The target is a RelE/StbE family addiction module toxin from Parabacteroides: MQVVWLDEAKVLFKEAISFGFLAFGEKAVIRFVDEVQRTNERLSVFPRLGKIEPALRGLKREYRSLVVHKNYKVIYYIDDDMVFIASFWSTRCNPNSLRSGIKKIR

The starting nanobody, numbered sequentially along its chain, is: QGQLVESGGGLVQPGGSLRLSCADAGDDFILYTLAWYRQAPGKERELVARITLRSRTTYADFVKGRFTISRDNAKSTLYLQMNSLKPEDTAMYYCARRSIFDTNAAYWGQGTRVTVSA

Predicted starting complex, target first:
Amino acid sequence: MQVVWLDEAKVLFKEAISFGFLAFGEKAVIRFVDEVQRTNERLSVFPRLGKIEPALRGLKREYRSLVVHKNYKVIYYIDDDMVFIASFWSTRCNPNSLRSGIKKIR
Amino acid sequence: QGQLVESGGGLVQPGGSLRLSCADAGDDFILYTLAWYRQAPGKERELVARITLRSRTTYADFVKGRFTISRDNAKSTLYLQMNSLKPEDTAMYYCARRSIFDTNAAYWGQGTRVTVSA
Repeated sequence: MQVVWLDEAKVLFKEAISFGFLAFGEKAVIRFVDEVQRTNERLSVFPRLGKIEPALRGLKREYRSLVVHKNYKVIYYIDDDMVFIASFWSTRCNPNSLRSGIKKIR
Repeated sequence: QGQLVESGGGLVQPGGSLRLSCADAGDDFILYTLAWYRQAPGKERELVARITLRSRTTYADFVKGRFTISRDNAKSTLYLQMNSLKPEDTAMYYCARRSIFDTNAAYWGQGTRVTVSA
């Protein structure tokens, strides 16, 4: 199953990468990006691996989440035999901000 | 946005060596898995070598041991060192990148021609 990242997810991931470069250096960032790539591979084979995201119940789409790193998770949904990564979310942030951001996706 | 530009191709005798380069003008080089592909006349495009952002490499069976893929993240450049070239290595060589943001999409350069002939 193809995995595609929506624009907001790309932006949030690139922001996490920029922070990681400044805080931890290149080697840590490379390992972090590799974990995300492995997550894409896992979701391509097992698209329902992530659990239904409680903070996003009642929305138009059934959003799932999967922890990628101890402080980050991907937020995604399945449509037309594809996995769409809708957000790359820090687990330390307010879930209401997640819901607000997701509601802007059509 | 970034464009892939291959260079270093040319005419070489059997047993000779060439070093291909692929410059990526994009900002996100470390986010890509990078590869070299080749296409000989009348054949399908085929993988030559692949390198991940952690520099793990995979080689096609036909080139293992003769070619070395490498990347320089500081220069945003992918390389292919080709040694012990054979006439069957004659092809257009393309660099490709595949972002982690789309598992089915690859972006291709225009290619550089390698001709190995006596």

All structures and effects on binding described here are computed, and none has been measured.

The L31E+R54F+T103N variant is a poorer predicted binder than the starting design, which remains the parent sequence. In the parent, L31 rests against target V33, R54 forms a salt bridge with target D34, and T103 pairs its backbone with that of target V3. The variant cannot be placed reliably, so its contacts are unknown. A charge beside the hydrophobic valine may be unfavorable, but the swaps cannot be judged separately.

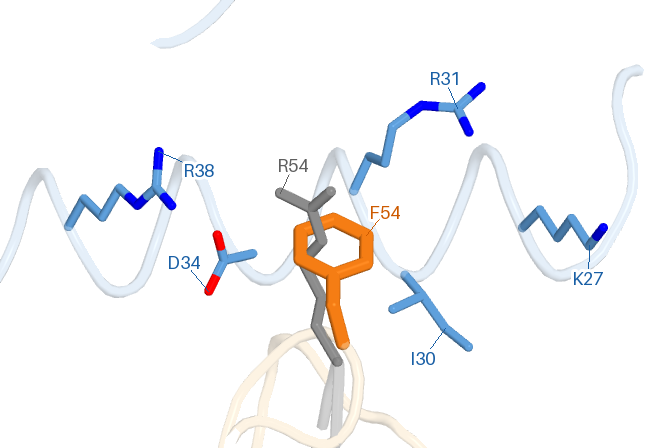
R54F is overlaid on the parent's pose near target K27, I30, R31, D34 and R38, with the old side chain gray, the new one orange and target residues blue. These views use one predicted model apiece and draw its polar contacts as dashes; the discussion ignores those that don't recur across predictions.

With T33A+R54T+D102N, predicted binding is essentially unchanged, and the parent sequence is kept. Alanine at 33 cannot hydrogen-bond to target Q37, and T54 touches target D34 without the former salt bridge. N102 preserves the hydrogen bond to target Q2, while binder D28 loses its salt bridge to target K14. The lost polar contacts appear to contribute little net benefit.

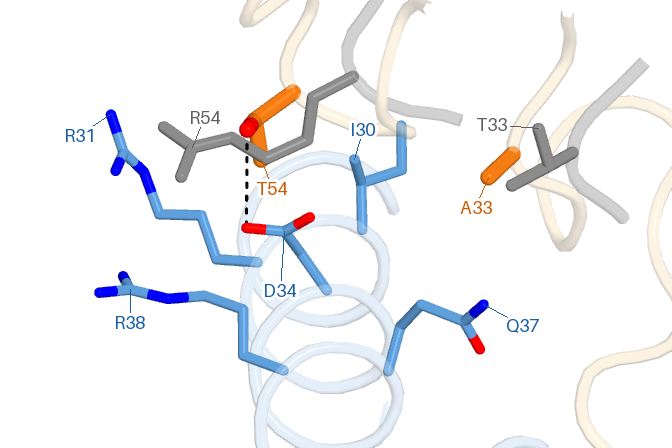
R54T and T33A are shown with target I30, R31, D34, Q37 and R38.

L53E+I100V+D102E causes the modelled interface to deteriorate and is dropped. The parent's L53 lies against target I30, V33 and D34, and its I100 against target F13 and Q37. No dependable pose emerges for the variant. Glutamate at 53 might repel target D34, and the shorter valine might cover target F13 less well.

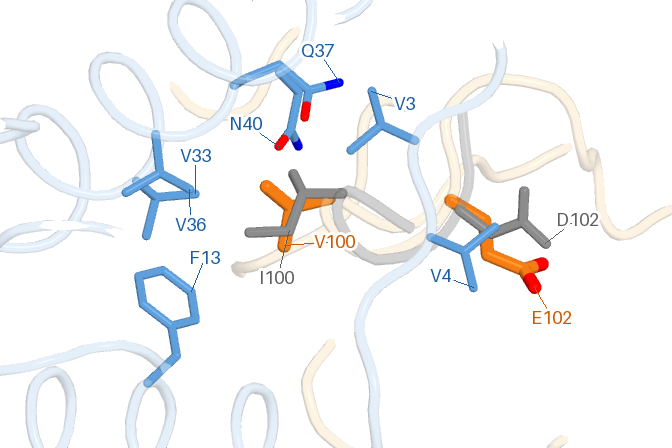
I100V and D102E appear with target V3, V4, F13, V33, V36, Q37 and N40.

The T103W+N104Y variant ranks level with the parent sequence and is not adopted. W103 gives up the hydrogen bonds to the target V3 backbone and leans on target S44. Y104 keeps contact with target Q2 and reaches target M1, bonding to its backbone, while binder I100 picks up target V33. These gains may offset the lost strand pairing.

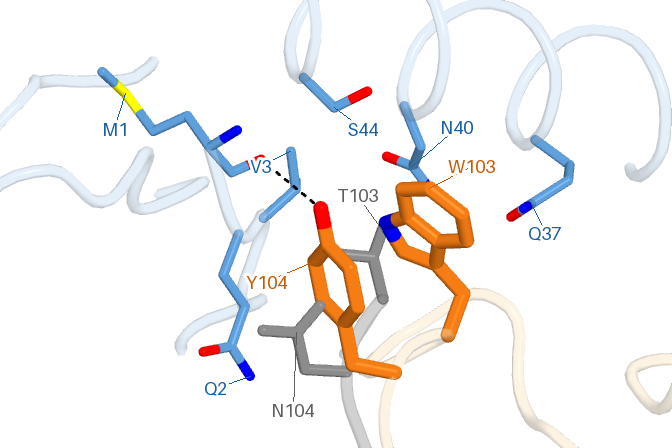
T103W and N104Y are drawn beside target M1, Q2, V3, Q37, N40 and S44.

Combining L53I+I100Q+T103K gives a poorer predicted binder, so the parent sequence stands. The swap at 100 puts a polar amide where isoleucine meets target F13, and that at 103 puts a long, charged chain where threonine adjoins target V3. Either could disturb CDR3, although without a trustworthy pose the cause remains open.

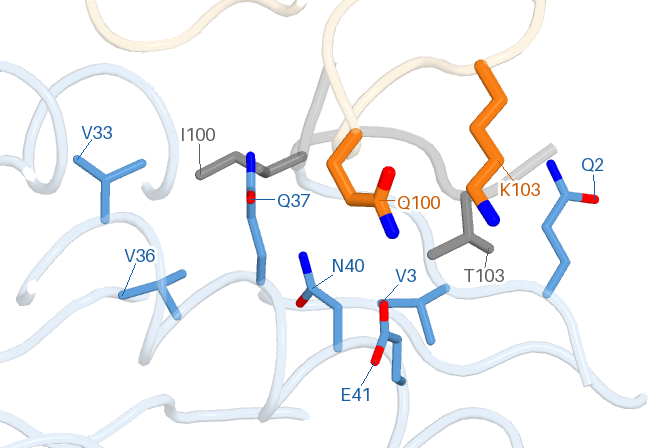
I100Q and T103K are shown with target Q2, V3, V33, V36, Q37, N40 and E41.

D28G+N104A makes no appreciable difference to the modelled interface and is not carried forward. Glycine removes the salt bridge to target K14 and finds no lasting partner, whereas A104 still sits against target Q2. The bridge thus seems dispensable, as charge pairs exposed to water often are.

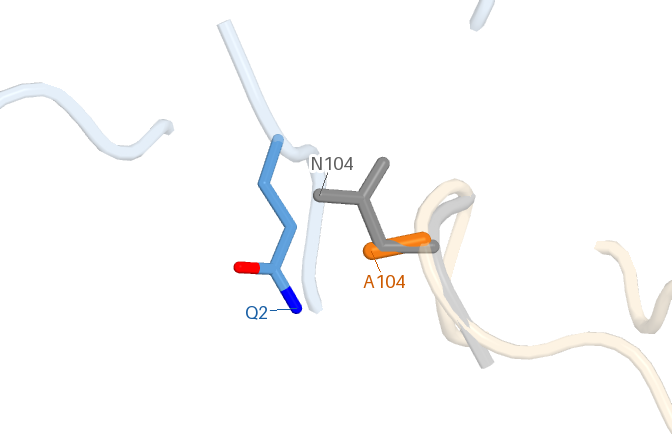
N104A is drawn next to target Q2.

With L31W+L53V+D102L, the modelled interface deteriorates, and the swaps are discarded. Both parent leucines contact target V33, and D102 hydrogen-bonds to target Q2. The variant's position on the target is uncertain. Tryptophan may be too bulky beside the helix, and a leucine side chain at 102 cannot supply a hydrogen bond.

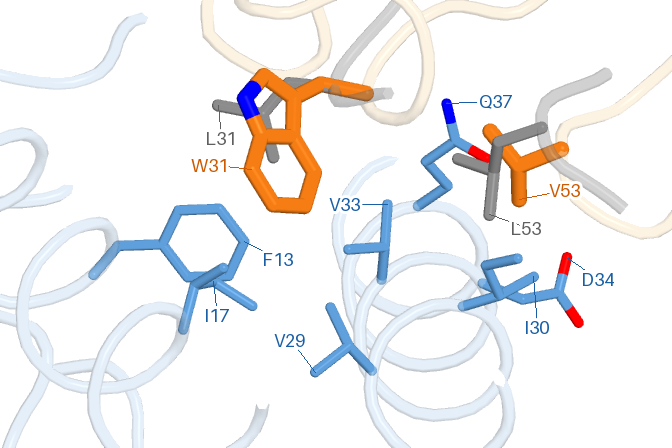
L53V and L31W appear with target F13, I17, V29, I30, V33, D34 and Q37.

The I100F+F101T variant is neither a better nor a poorer predicted binder, leaving the parent sequence in place. F100 adds target W5 and V36 to the surface that isoleucine covers, while T101 loses target K10, K14 and the backbone bond to target W5. Binder D102 trades target Q2 for a salt bridge with target K10, and T103 loses its bonds to target V3. A larger hydrophobic group at 100 may compensate for these losses.

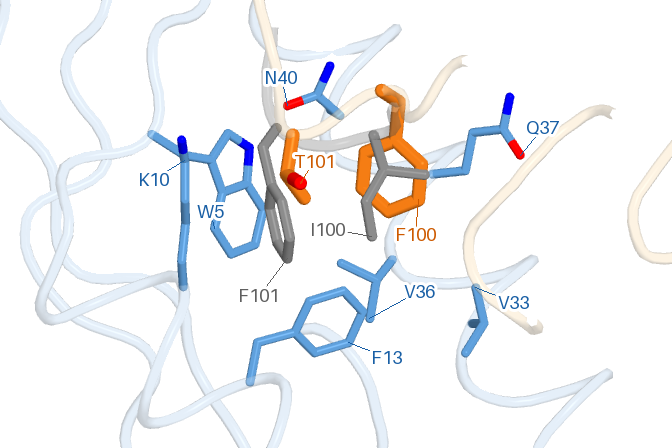
I100F and F101T are shown among target W5, K10, F13, V33, V36, Q37 and N40.

For D28R+F101P+D102R, predicted binding stays about the same, and the parent sequence is retained. R28 lies on target F21 instead of pairing with target K14, and R102 only grazes target K10. Proline lacks a backbone NH, and P101 loses the backbone bond to target W5, though it still covers target W5, K10 and F13 and bonds to target N40. Binder T103 also loses its backbone pairing, but new contacts from L31 to target F21 and I30 may balance this.

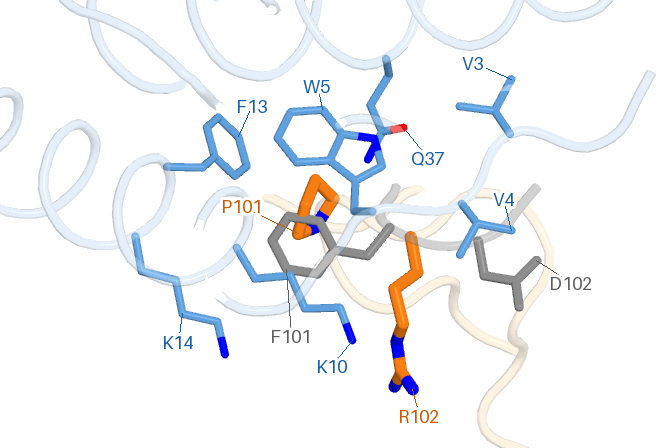
F101P and D102R are drawn with target V3, V4, W5, K10, F13, K14 and Q37.

R56Y+T103V+N104S leaves the modelled interface about as favorable as before and is not kept. Tyrosine at 56 removes both a salt bridge to target D34 and a positive charge near target R38, effects that may cancel. V103 loses the bonds to target V3, while S104 gains one to target Q2.

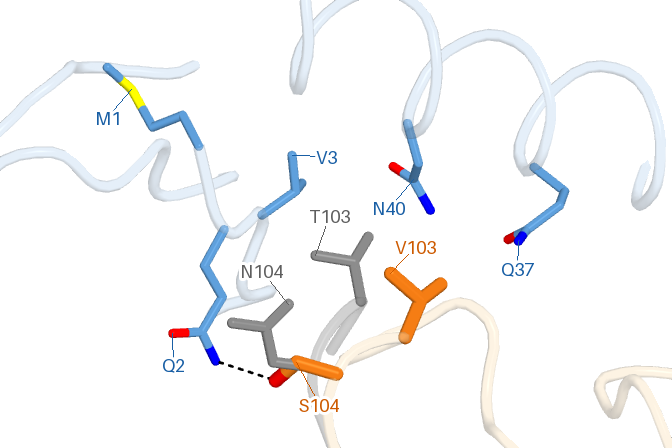
T103V and N104S appear beside target M1, Q2, V3, Q37 and N40.

The I30Y+L53I+N104H variant is a better predicted binder and becomes the parent sequence. Where the binder's isoleucine at 30 reaches only target F21, tyrosine spans target I17 and F21. I53 keeps target V33 but exchanges target I30 and D34 for Q37, and H104 stays against target Q2. Wider coverage of the hydrophobic helix face is a plausible cause, though no swap is isolated.

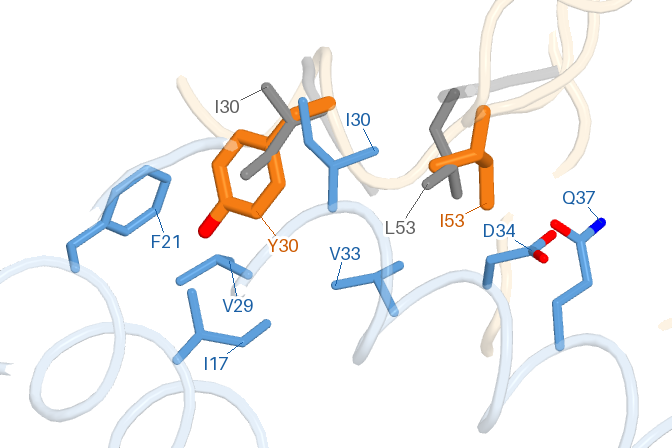
L53I and I30Y are shown with target I17, F21, V29, I30, V33, D34 and Q37.

With I53T+R54G+H104N, the modelled interface improves, and all three swaps are carried forward. T53 contacts target I30 and V33 and hydrogen-bonds to target Q37 through both side chain and backbone. G54 replaces the salt bridge to target D34 with a backbone hydrogen bond, and the restored N104 bonds to target Q2. Binder T52 gains a bond to target D34 and R56 a salt bridge to target E41, although D28 loses its bridge. Smaller side chains may let CDR2 settle closer to the helix.

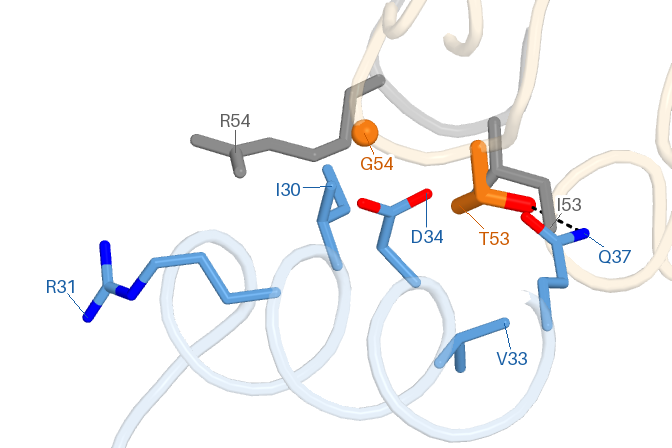
I53T and R54G are drawn with target I30, R31, V33, D34 and Q37.

Y30H+Y32H+T103V yields a much poorer predicted binder and is rejected. H30 loses target F21, H32 loses a marginal contact with target Q37, and V103 leaves target V3 while still touching target N40. CDR2 also loses the bond from G54 to target D34 and the bridge from R56 to target E41. Because T103V is tolerated in an earlier combination, the large drop may reflect several loops loosening together.

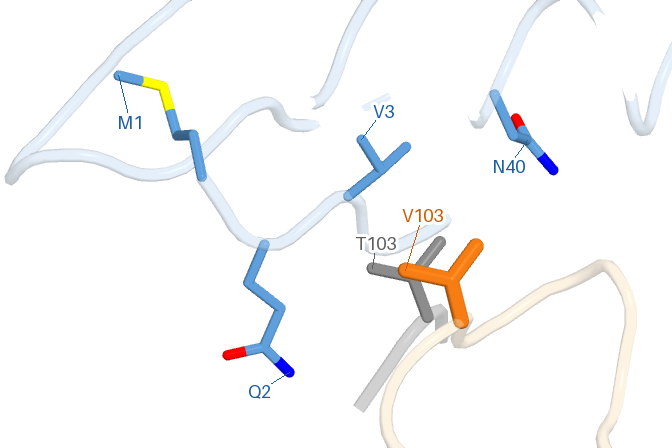
T103V appears with target M1, Q2, V3 and N40.

Under L31M+I100H+N104L the modelled interface deteriorates, so the parent sequence is unchanged. L31 sits against target F13 and V33, whereas methionine only brushes target I17 and V33. H100 retains target F13 but loses target V36 and the backbone bond to target W5, and L104 cannot hydrogen-bond to target Q2 through its side chain. Binder T53 also sheds contacts, suggesting a looser fit along the helix.

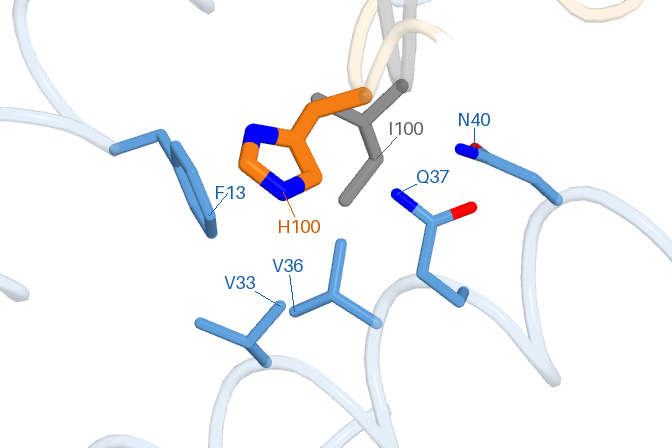
I100H is shown among target F13, V33, V36, Q37 and N40.

The T33Y+T52S+F101L variant is a poorer predicted binder and is set aside. Y33 makes fuller contact with target Q37, and S52 preserves the bond to target D34. L101, however, no longer reaches target K14, and both it and binder I100 lose their backbone bonds to target W5. Weaker anchoring of CDR3 may contribute, although earlier variants replace F101 without a net cost when other contacts form.

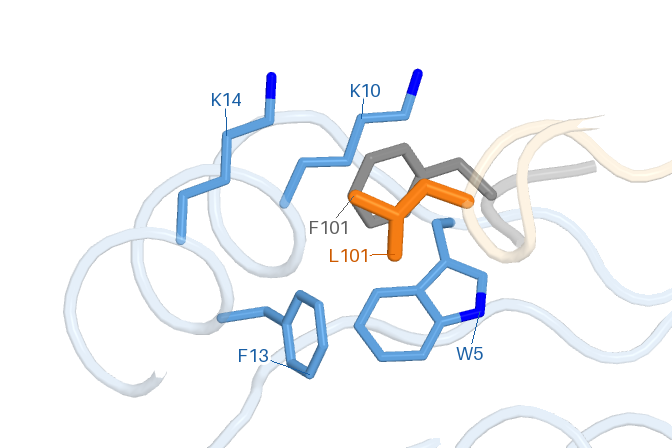
F101L is drawn beside target W5, K10, F13 and K14.

With Y30S+T53S, the modelled interface improves, making this variant the parent sequence. S30 leaves target F21 to hydrogen-bond with target E26 and touch target I30. Binder L31 shifts from target F13 and V33 onto target F21 and I30. S53 exchanges threonine's packing and its bonds to target Q37 for hydrogen bonds to the backbone of target I30 and D34. The small hydroxyl groups seem to fit closely against the helix while leucine takes over the hydrophobic patch.

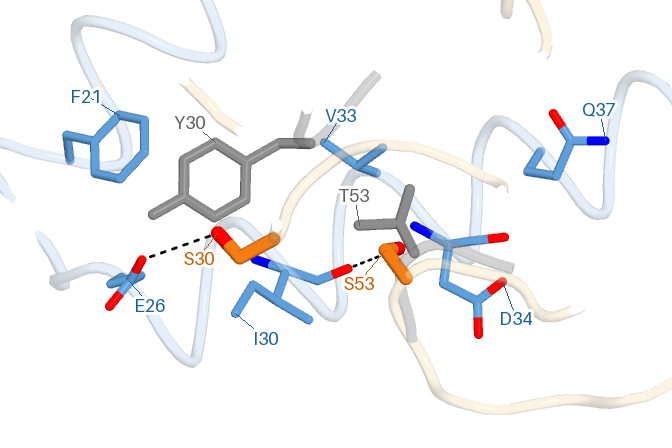
T53S and Y30S appear with target F21, E26, I30, V33, D34 and Q37.

I100A+N104S produces a far poorer predicted binder and is not retained. A100 keeps the backbone bond to target N40 and touches target Q37, but loses target F13, V36 and the bond to target W5. S104 has no stable partner, and the bonds from binder F101 to target W5 and from D102 to target Q2 disappear. Since small residues at 104 are tolerated in earlier variants, the missing hydrophobic bulk at 100 is the likelier cause.

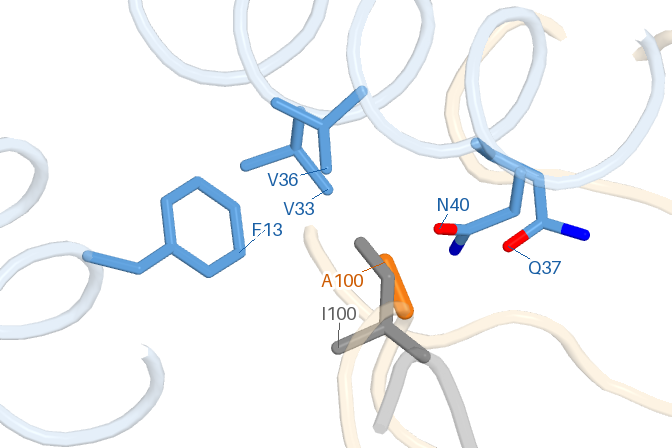
I100A is shown with target F13, V33, V36, Q37 and N40.

The best design overall is the Y30S+T53S variant, which differs from the start by I30S+L53S+R54G. It is a far better predicted binder than the starting nanobody, and its interface is modelled with confidence. Its sequence is: QGQLVESGGGLVQPGGSLRLSCADAGDDFSLYTLAWYRQAPGKERELVARITSGSRTTYADFVKGRFTISRDNAKSTLYLQMNSLKPEDTAMYYCARRSIFDTNAAYWGQGTRVTVSA

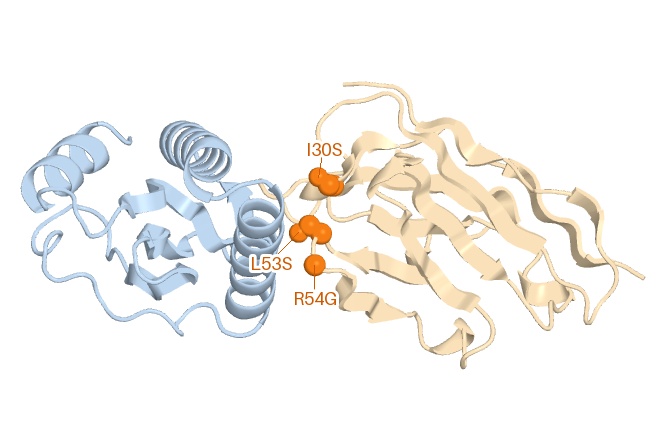
The whole final complex is shown with the target pale blue, the binder pale orange and the side chains that differ from the start as orange spheres.

The predictions favor a binder whose CDR3 pairs with the target's N-terminal strand while covering the adjacent hydrophobic surface. Binder position 100 suits a substantial nonpolar side chain against target F13 and V36. F101 covers target W5, K10, F13 and K14, the backbones of F101 and T103 pair with target W5 and V3, and polar residues at 102 and 104 bond to target Q2.

Along the helices, the favored arrangement has serine at binder position 30 for target E26 and leucine at 31 for target F21, V29 and I30. Small residues at 52 to 54 offer hydroxyl and backbone hydrogen bonds around target D34, and R56 pairs with target D34 and E41. The salt bridge from binder D28 appears optional.

The predictions disfavor variants with a smaller or polar residue at 100, a replacement for L31, or an acidic residue at 53, as well as those that give up strand pairing without compensation. Because every variant combines swaps, these preferences for individual positions remain inferences.